Engineer: A phenylalanine near the end of the target, a YlxR domain-containing protein from the Terrabacteria group, is met by all three binding loops of this nanobody.

The target sequence is MARKKKIPVRTCLGCQEKQSKRELVRIVRTPESEIKLDPTGKANGRGTYVCPSEDCLEKALKKDKLKKALNTGVSEEEKEKIRTEWDQFQK

The starting nanobody, numbered sequentially like the target, is QLQLVESGGGLVQAGGSLRLSCTASGSTRLMGWFRQGPGKEREFVAYIFISGGMTYYADSVKGRFTISRDNAKNTLYLQMNSLKSEDTAVYYCAAIPAGSIPLNFVWGKGTRVTVSS

A model of the two together, with the target as the first chain:
């Protein structure tokens, strides 16, 4: 008997609301310690999720939220790379 | 509905080169390539953001494969150089339509690449 497939729910790091993970954008720390946007949802590594809005992105980038979620330090240069990826993905 | 049509697959000797193409019928915000080798799960190869053109590659293909896009032709390319037997796979074009939810991928039917020794 085939099992009904359900899309997992994740919490947005920015606004703390729960959404289907298909409606969220993933930010990942890869095994090689690269921190980046993961628009495929399939990159290996530890990830966290953010609603596809600028407000939620900026909330997620505040203070140590990414550091805690990814269990690694995140530099201001890495945050700016994420903003650039975000802008390109949203457009 | 967005449609993706791949071409350019074939038989090639190890060390050789091949270029894959994928034409999209509508606007996209991300396009990329995945592949599935014999007896393996589908794996990521490369993607490109349509706006701004940032690219990303799987470690196994970095330095050998180049993803690019001709926006005027709405066509995605994958230049594959220094091919190895482990690159043998069906290569799938994938895209996220403009304005869709983040993980709303559309998939092509695939094009087969066989690398012989």
């Amino acid at each position: 008997m085939a099992r009904k497939k359900k899309i997992p729910v994740r919490t947005c790091l920015g606004c703390q609301e729960k959404q289907s993970k298909r409606e969220l954008v993933r930010i990942v720390r890869t095994p090689e310690s690269e921190i980046k946007l993961d628009p495929t949802g399939k990159a290996n590594g530890r990830g966290t999720y953010v609603c596809p809005s600028e407000d939620c992105l900026e909330k997620a980038l505040k203070k140590d939220k990414l550091k805690k979620a990814l269990n690694t330090g995140v530099s201001e240069e890495e945050k700016e790379k994420i903003r650039t990826e975000w802008d390109q993905f949203q457009k | 509905q967005l449609q993706l049509v791949e071409s350019g697959g074939g038989l090639v000797q190890a060390g050789g080169s091949l270029r894959l193409s994928c034409t999209a019928s509508g606007s996209t915000r991300l396009m990329g390539w995945f592949r599935q080798g014999p007896g393996k799960e589908r794996e990521f190869v490369a993607y490109i953001f349509i706006s701004g053109g940032m690219t990303y590659y799987a470690d196994s293909v970095k330095g050998r494969f180049t993803i690019s896009r001709d926006n005027a032709k709405n066509t995605l390319y994958l230049q594959m150089n220094s091919l190895k037997s482990e690159d043998t796979a069906v290569y799938y074009c994938a895209a996220i339509p403009a304005g869709s939810i983040p993980l709303n991928f559309v998939w092509g039917k695939g094009t087969r690449v066989t690398v012989s020794s």

What surrounds that residue?

Analyst: Target F89 shares a helix with E85 and Q88. The site also takes in a stretch from K36 to K42 and another from R22 to V25. Every structure and outcome here is a model's prediction, untested by experiment.

Engineer: How does the binder fare with F105->L, at the end of CDR3?

Analyst: Predicted binding is improved, and this variant becomes the template, the design that further edits build on. The phenylalanine lies against target T40, whereas the leucine rests on K42. A smaller hydrophobic side chain may fit better along the lysine's hydrocarbon stem.

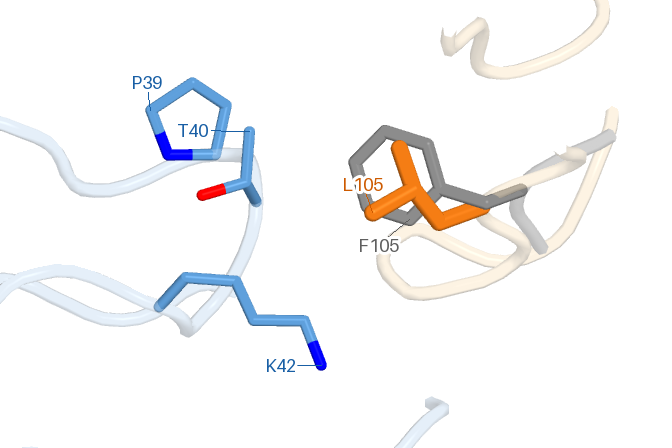
F105->L beside target P39, T40 and K42, with the old side chain gray, the new one orange and the target's residues blue. Throughout, dashed lines are the polar contacts of just the one model drawn; the text follows the consensus of the predictions, so the two can differ.

Engineer: What about Y56->S + L105->M?

Analyst: The pair is predicted to be harmful. Binder Y56, just after CDR2, touches target K36 and hydrogen-bonds to E85; serine bonds to K36 and no longer reaches E85. The methionine trades target K42 for T40. A salt bridge appears between binder K62 and target E34 without rescuing the variant, and neither edit can be blamed alone.

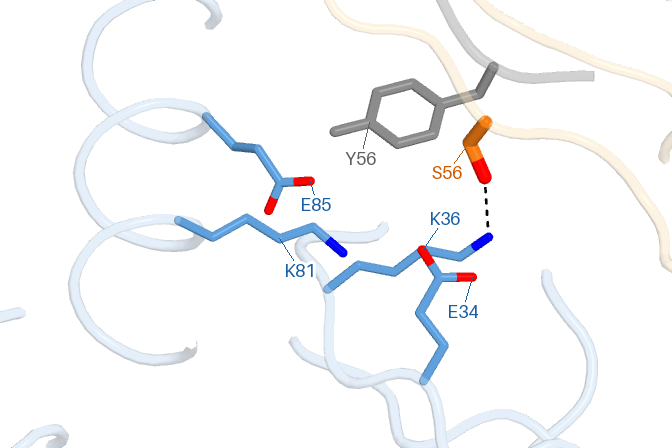
Y56->S with target E34, K36, K81 and E85.

Engineer: And L30->F + Y47->T?

Analyst: That variant is far less likely to bind, by the model. In the template, L30 in CDR1 and Y47 at the edge of CDR2 both lean on target P39, with Y47 also reaching T40. The variant has no reliable placement, so crowding at one position or a gap at the other is only a guess.

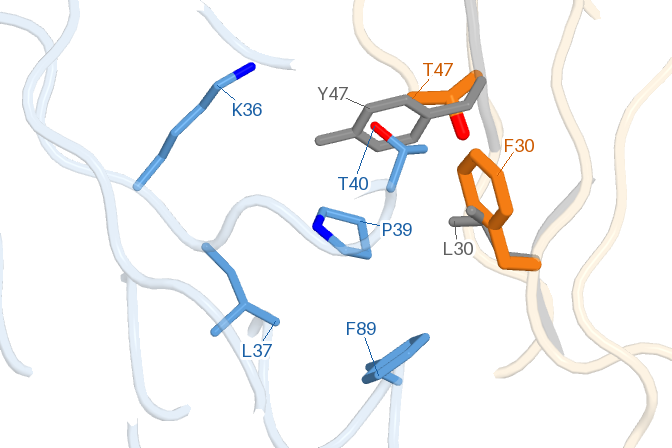
L30->F + Y47->T laid onto the template's pose, near target P39, T40 and F89.

Engineer: What comes of S51->K + Y56->D?

Analyst: Together they are predicted to be helpful, and both enter the template. In CDR2, the lysine keeps serine's contact with target Q88 but not with K91. The aspartate gives up target E85 and forms a salt bridge with K36, though it sits near the like-charged E34. That bridge plausibly pays for the lost tyrosine contacts, but the two edits are not separated.

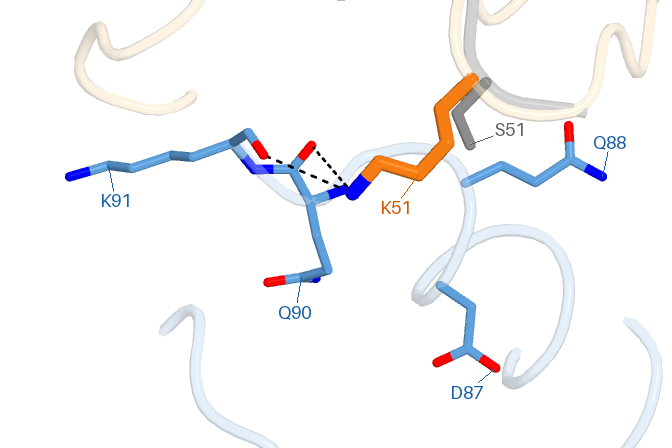
S51->K with target D87, Q88, Q90 and K91.

Engineer: How about L30->I?

Analyst: Predicted binding is sharply reduced. Either side chain touches target P39, while binder R29 loses target K91 and binder L105 gains target T40. These small shifts don't explain so large a drop. Isoleucine branches closer to the backbone, which may not suit CDR1.

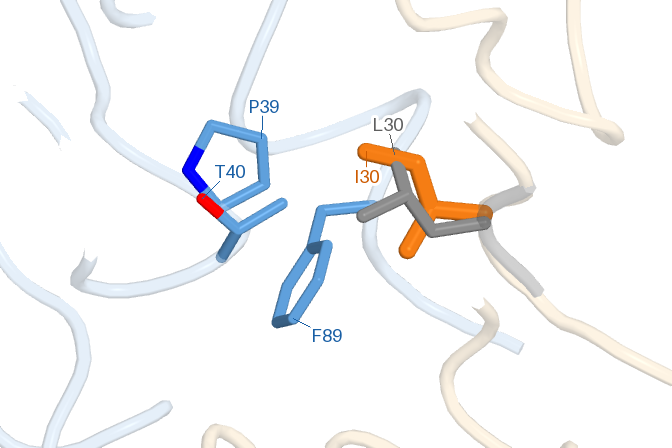
L30->I with target P39, T40 and F89.

Engineer: What does F49->K do?

Analyst: It is predicted to be very harmful. Binder F49 in CDR2 spans target L37, P39, E85, Q88 and F89, and with lysine there the model cannot settle on a complex. The likely cost is putting a charge where a ring fills a largely nonpolar space.

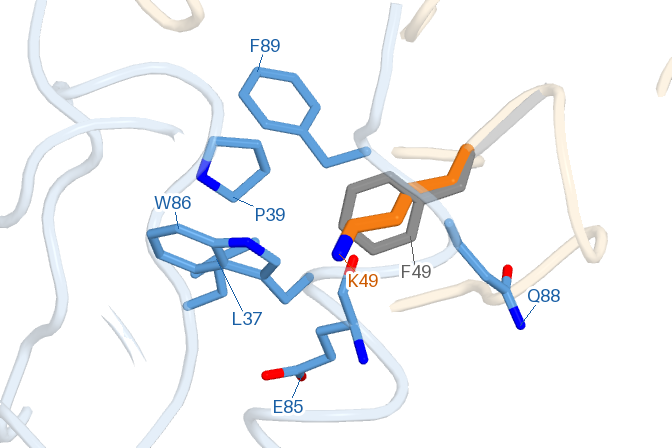
F49->K laid onto the template's pose, among target L37, P39, E85, Q88 and F89.

Engineer: And I101->W, in CDR3?

Analyst: By the model, the variant is much less likely to bind. Isoleucine lies against target R22 and E23. Tryptophan leaves R22 and extends to target V25, P52 and F89, while binder P102 loses target L24, V25 and P52. The large ring seems to displace its neighbor, so its new contacts come at the expense of an existing fit.

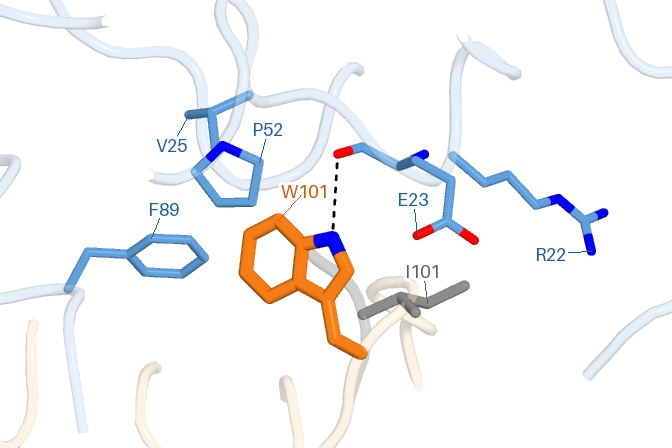
I101->W with target R22, E23, V25, P52 and F89.

Engineer: Suppose the edits are R29->L + G52->S.

Analyst: Predicted binding is greatly reduced. Binder R29 in CDR1 hydrogen-bonds to the backbone of target F89 and lies along F89 and K91, while binder G52 only grazes target Q88. No dependable pose emerges for the variant. The arginine has more to lose, but this pair cannot apportion the damage.

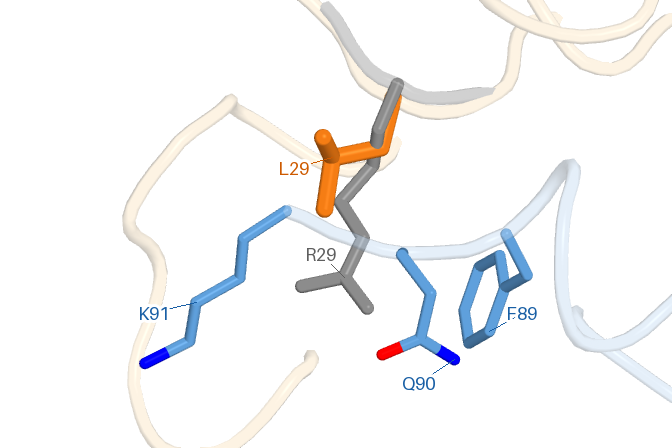
R29->L laid onto the template's pose, beside target F89, Q90 and K91.

Engineer: What happens with P102->T?

Analyst: This edit is predicted to be harmful. The CDR3 proline nestles among target E23, L24, V25, P52 and F89, whereas threonine touches only R22. Binder L103 picks up target V25 and F89 instead. That mostly hydrophobic patch probably suits a rigid, nonpolar ring better than a hydroxyl-bearing side chain.

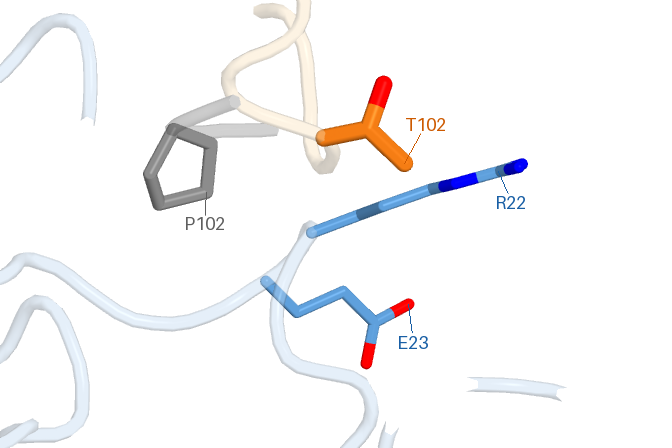
P102->T near target R22 and E23, with the old binder laid onto the new pose.

Engineer: And R29->Q + K51->Q?

Analyst: The model makes this variant far less likely to bind. It replaces the arginine that engages target F89 and K91 and the lysine that rests on Q88, and its placement is too uncertain to read. Removing two positive charges near the target's C-terminus might matter, as might the lost reach of arginine.

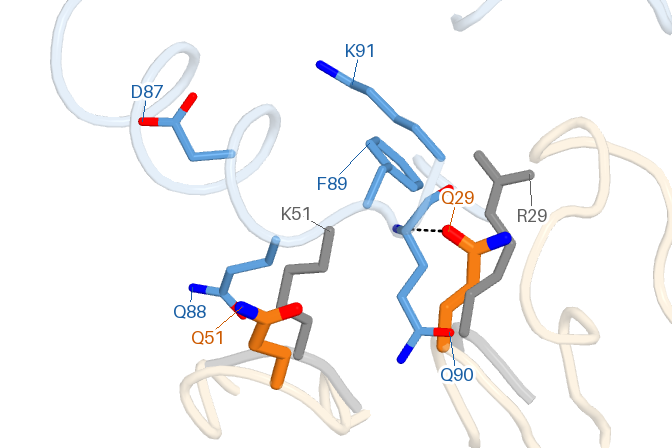
R29->Q + K51->Q with target Q88, F89 and K91.

Engineer: What is the effect of L103->F, in CDR3?

Analyst: It is predicted to be harmful. Leucine lies against target R22 and T40. Phenylalanine keeps the hydrogen bond between its backbone and that of R22, but loses a second bond to R22 and moves onto target E23, L24, V25, P52 and F89. That is the patch binder P102 occupies, and the proline loses target E23. As with tryptophan at 101, a larger ring appears to compete with its neighbor.

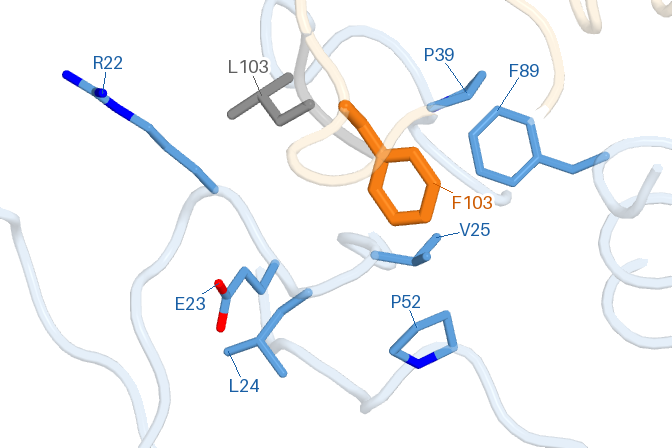
L103->F with target R22, E23, L24, V25, P52 and F89.

Engineer: How does F49->I compare with the template?

Analyst: Predicted binding is reduced. Isoleucine keeps target Q88 and F89 but loses L37, P39 and E85, and the backbone hydrogen bond from binder G53 to target Q88 goes too. The loss is milder than with lysine, yet being hydrophobic appears insufficient without the ring's breadth.

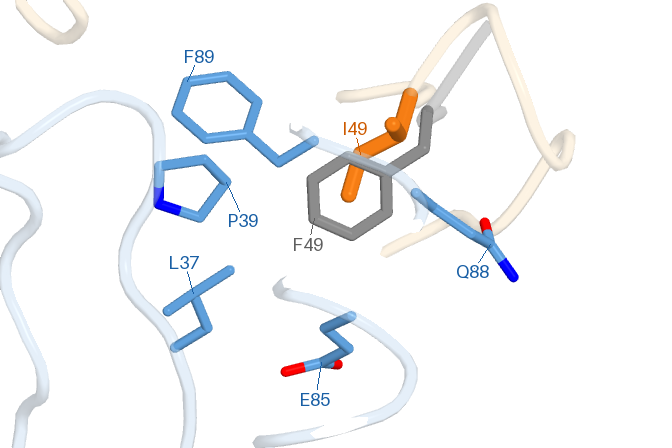
F49->I with target L37, P39, E85, Q88 and F89.

Engineer: And R29->L on its own?

Analyst: By the model, that variant is far less likely to bind, and it has no trustworthy pose. Replacing the arginine is therefore enough for a large predicted loss, even with binder G52 intact. A leucine side chain cannot hydrogen-bond to the backbone of target F89, and it lacks arginine's length and charge. Any of these could be what the end of the target's helix needs.

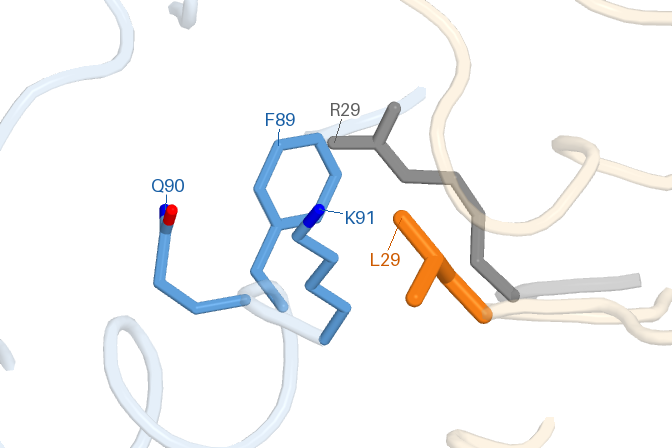
R29->L with target F89, Q90 and K91.

Engineer: What about F49->Y + G52->T?

Analyst: The combination is predicted to be very harmful. Tyrosine retains target P39 and Q88 but loses L37, E85 and F89. Threonine presses on target Q88 where glycine hardly reaches it, and the backbones of binder G53 and M54 both lose their hydrogen bonds to Q88. Either the added hydroxyl at 49 or the added bulk at 52 could be pushing CDR2 out of place.

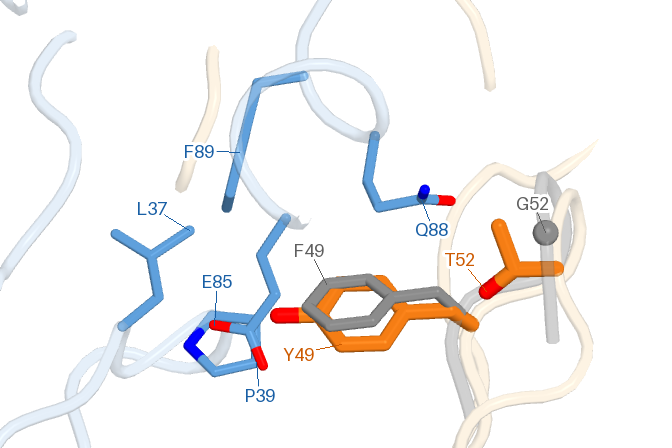
F49->Y + G52->T with target L37, P39, E85, Q88 and F89.

Engineer: How does M54->R fare?

Analyst: Predicted binding is strongly reduced. This CDR2 methionine lies along the target helix, touching T84, E85 and Q88, with its backbone bonded to Q88. Arginine keeps only the contact with E85, and forms no salt bridge despite the opposite charge. A flexible, uncharged chain probably settles against the helix more readily.

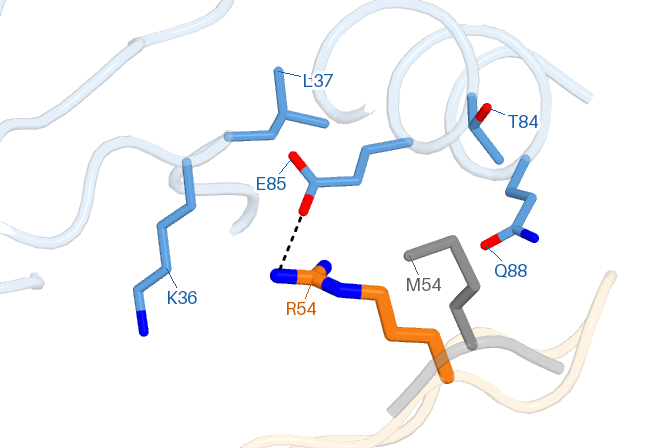
M54->R with target K36, L37, T84, E85 and Q88.

Engineer: And M54->Y?

Analyst: The model finds it much less likely to bind. Tyrosine also touches only target E85. Both CDR2 backbone bonds to target Q88 disappear, as does the bond from binder R29 to target F89. A stiff ring seems unable to follow the helix surface as methionine does, and the disturbance reaches as far as CDR1.

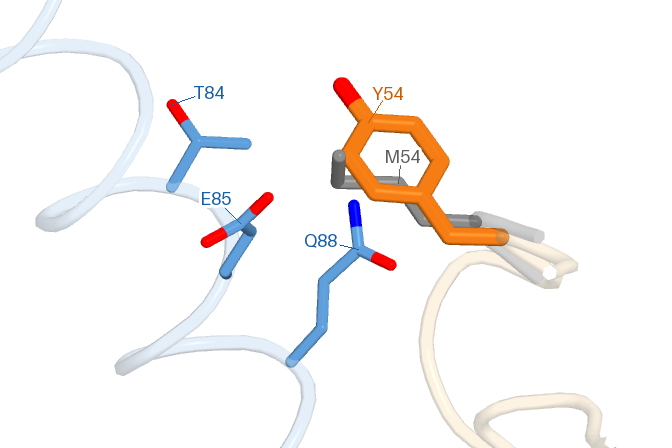
M54->Y with target T84, E85 and Q88.

Engineer: What does G99->E do in CDR3?

Analyst: It is predicted to be helpful, and it joins the template. Glycine and glutamate alike only brush target K91, and binder R29 loses its contact with that lysine, so the contacts don't account for the gain. A longer-range attraction between the new negative charge and K91 is possible, though no salt bridge appears.

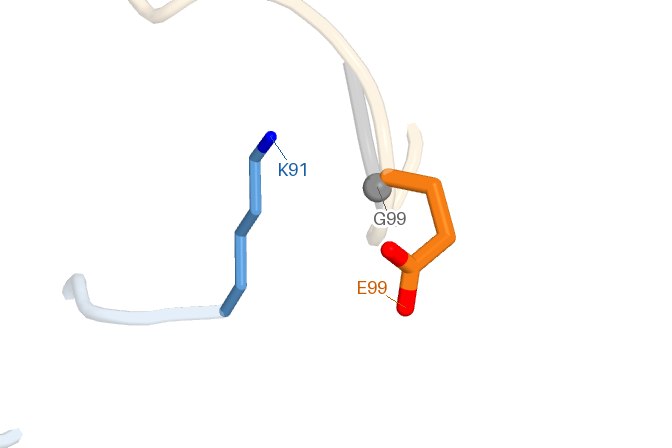
G99->E with target K91.

Engineer: And G53->S?

Analyst: Predicted binding is greatly reduced. The backbone hydrogen bond to target Q88 is present with either residue, which leaves the drop unexplained by contacts. Glycine allows backbone angles that other residues adopt poorly, and this turn of CDR2 may depend on that freedom.

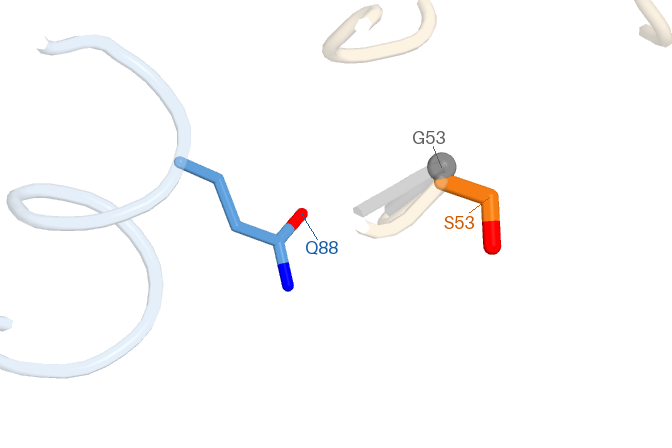
G53->S with target Q88.

Engineer: Which design ranks best overall?

Analyst: The template carrying S51->K + Y56->D + G99->E + F105->L. Its predicted binding is much improved over the start, and the model is confident of its interface.

Its sequence is QLQLVESGGGLVQAGGSLRLSCTASGSTRLMGWFRQGPGKEREFVAYIFIKGGMTDYADSVKGRFTISRDNAKNTLYLQMNSLKSEDTAVYYCAAIPAESIPLNLVWGKGTRVTVSS

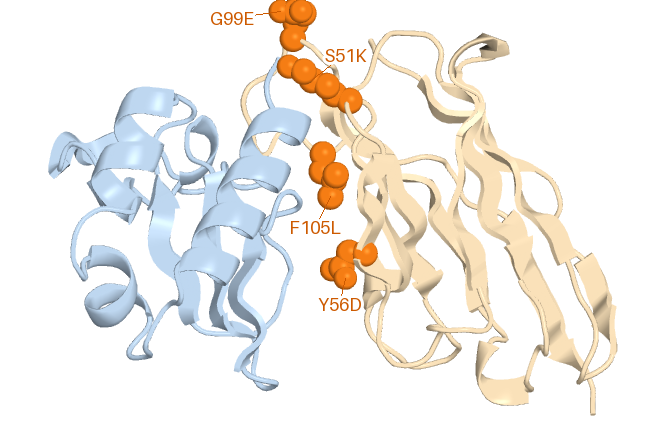
The whole final complex, with the target pale blue, the binder pale orange and the side chains that differ from the start as orange spheres.

Engineer: What does this target want from a binder?

Analyst: The predictions favor a closely fitted, mostly nonpolar surface around target F89 and P39. On the binder, that means phenylalanine at 49, leucine at 30 and proline at 102, with aliphatic side chains at 101 and 103 against target R22. They also favor arginine at 29 beside target F89, and a CDR2 turn with glycine at 53 and methionine at 54, both offering their backbones to target Q88.

The predicted gains lie around the rim: leucine at 105 against target K42, glutamate at 99 near target K91, and aspartate at 56 facing target K36, a gain seen only together with lysine at 51. The model disfavors a charged or smaller side chain at 49, aromatic rings that crowd binder P102, a charged or aromatic residue at 54, and loss of binder R29. Even edits as modest as L30->I and G53->S carry large predicted costs.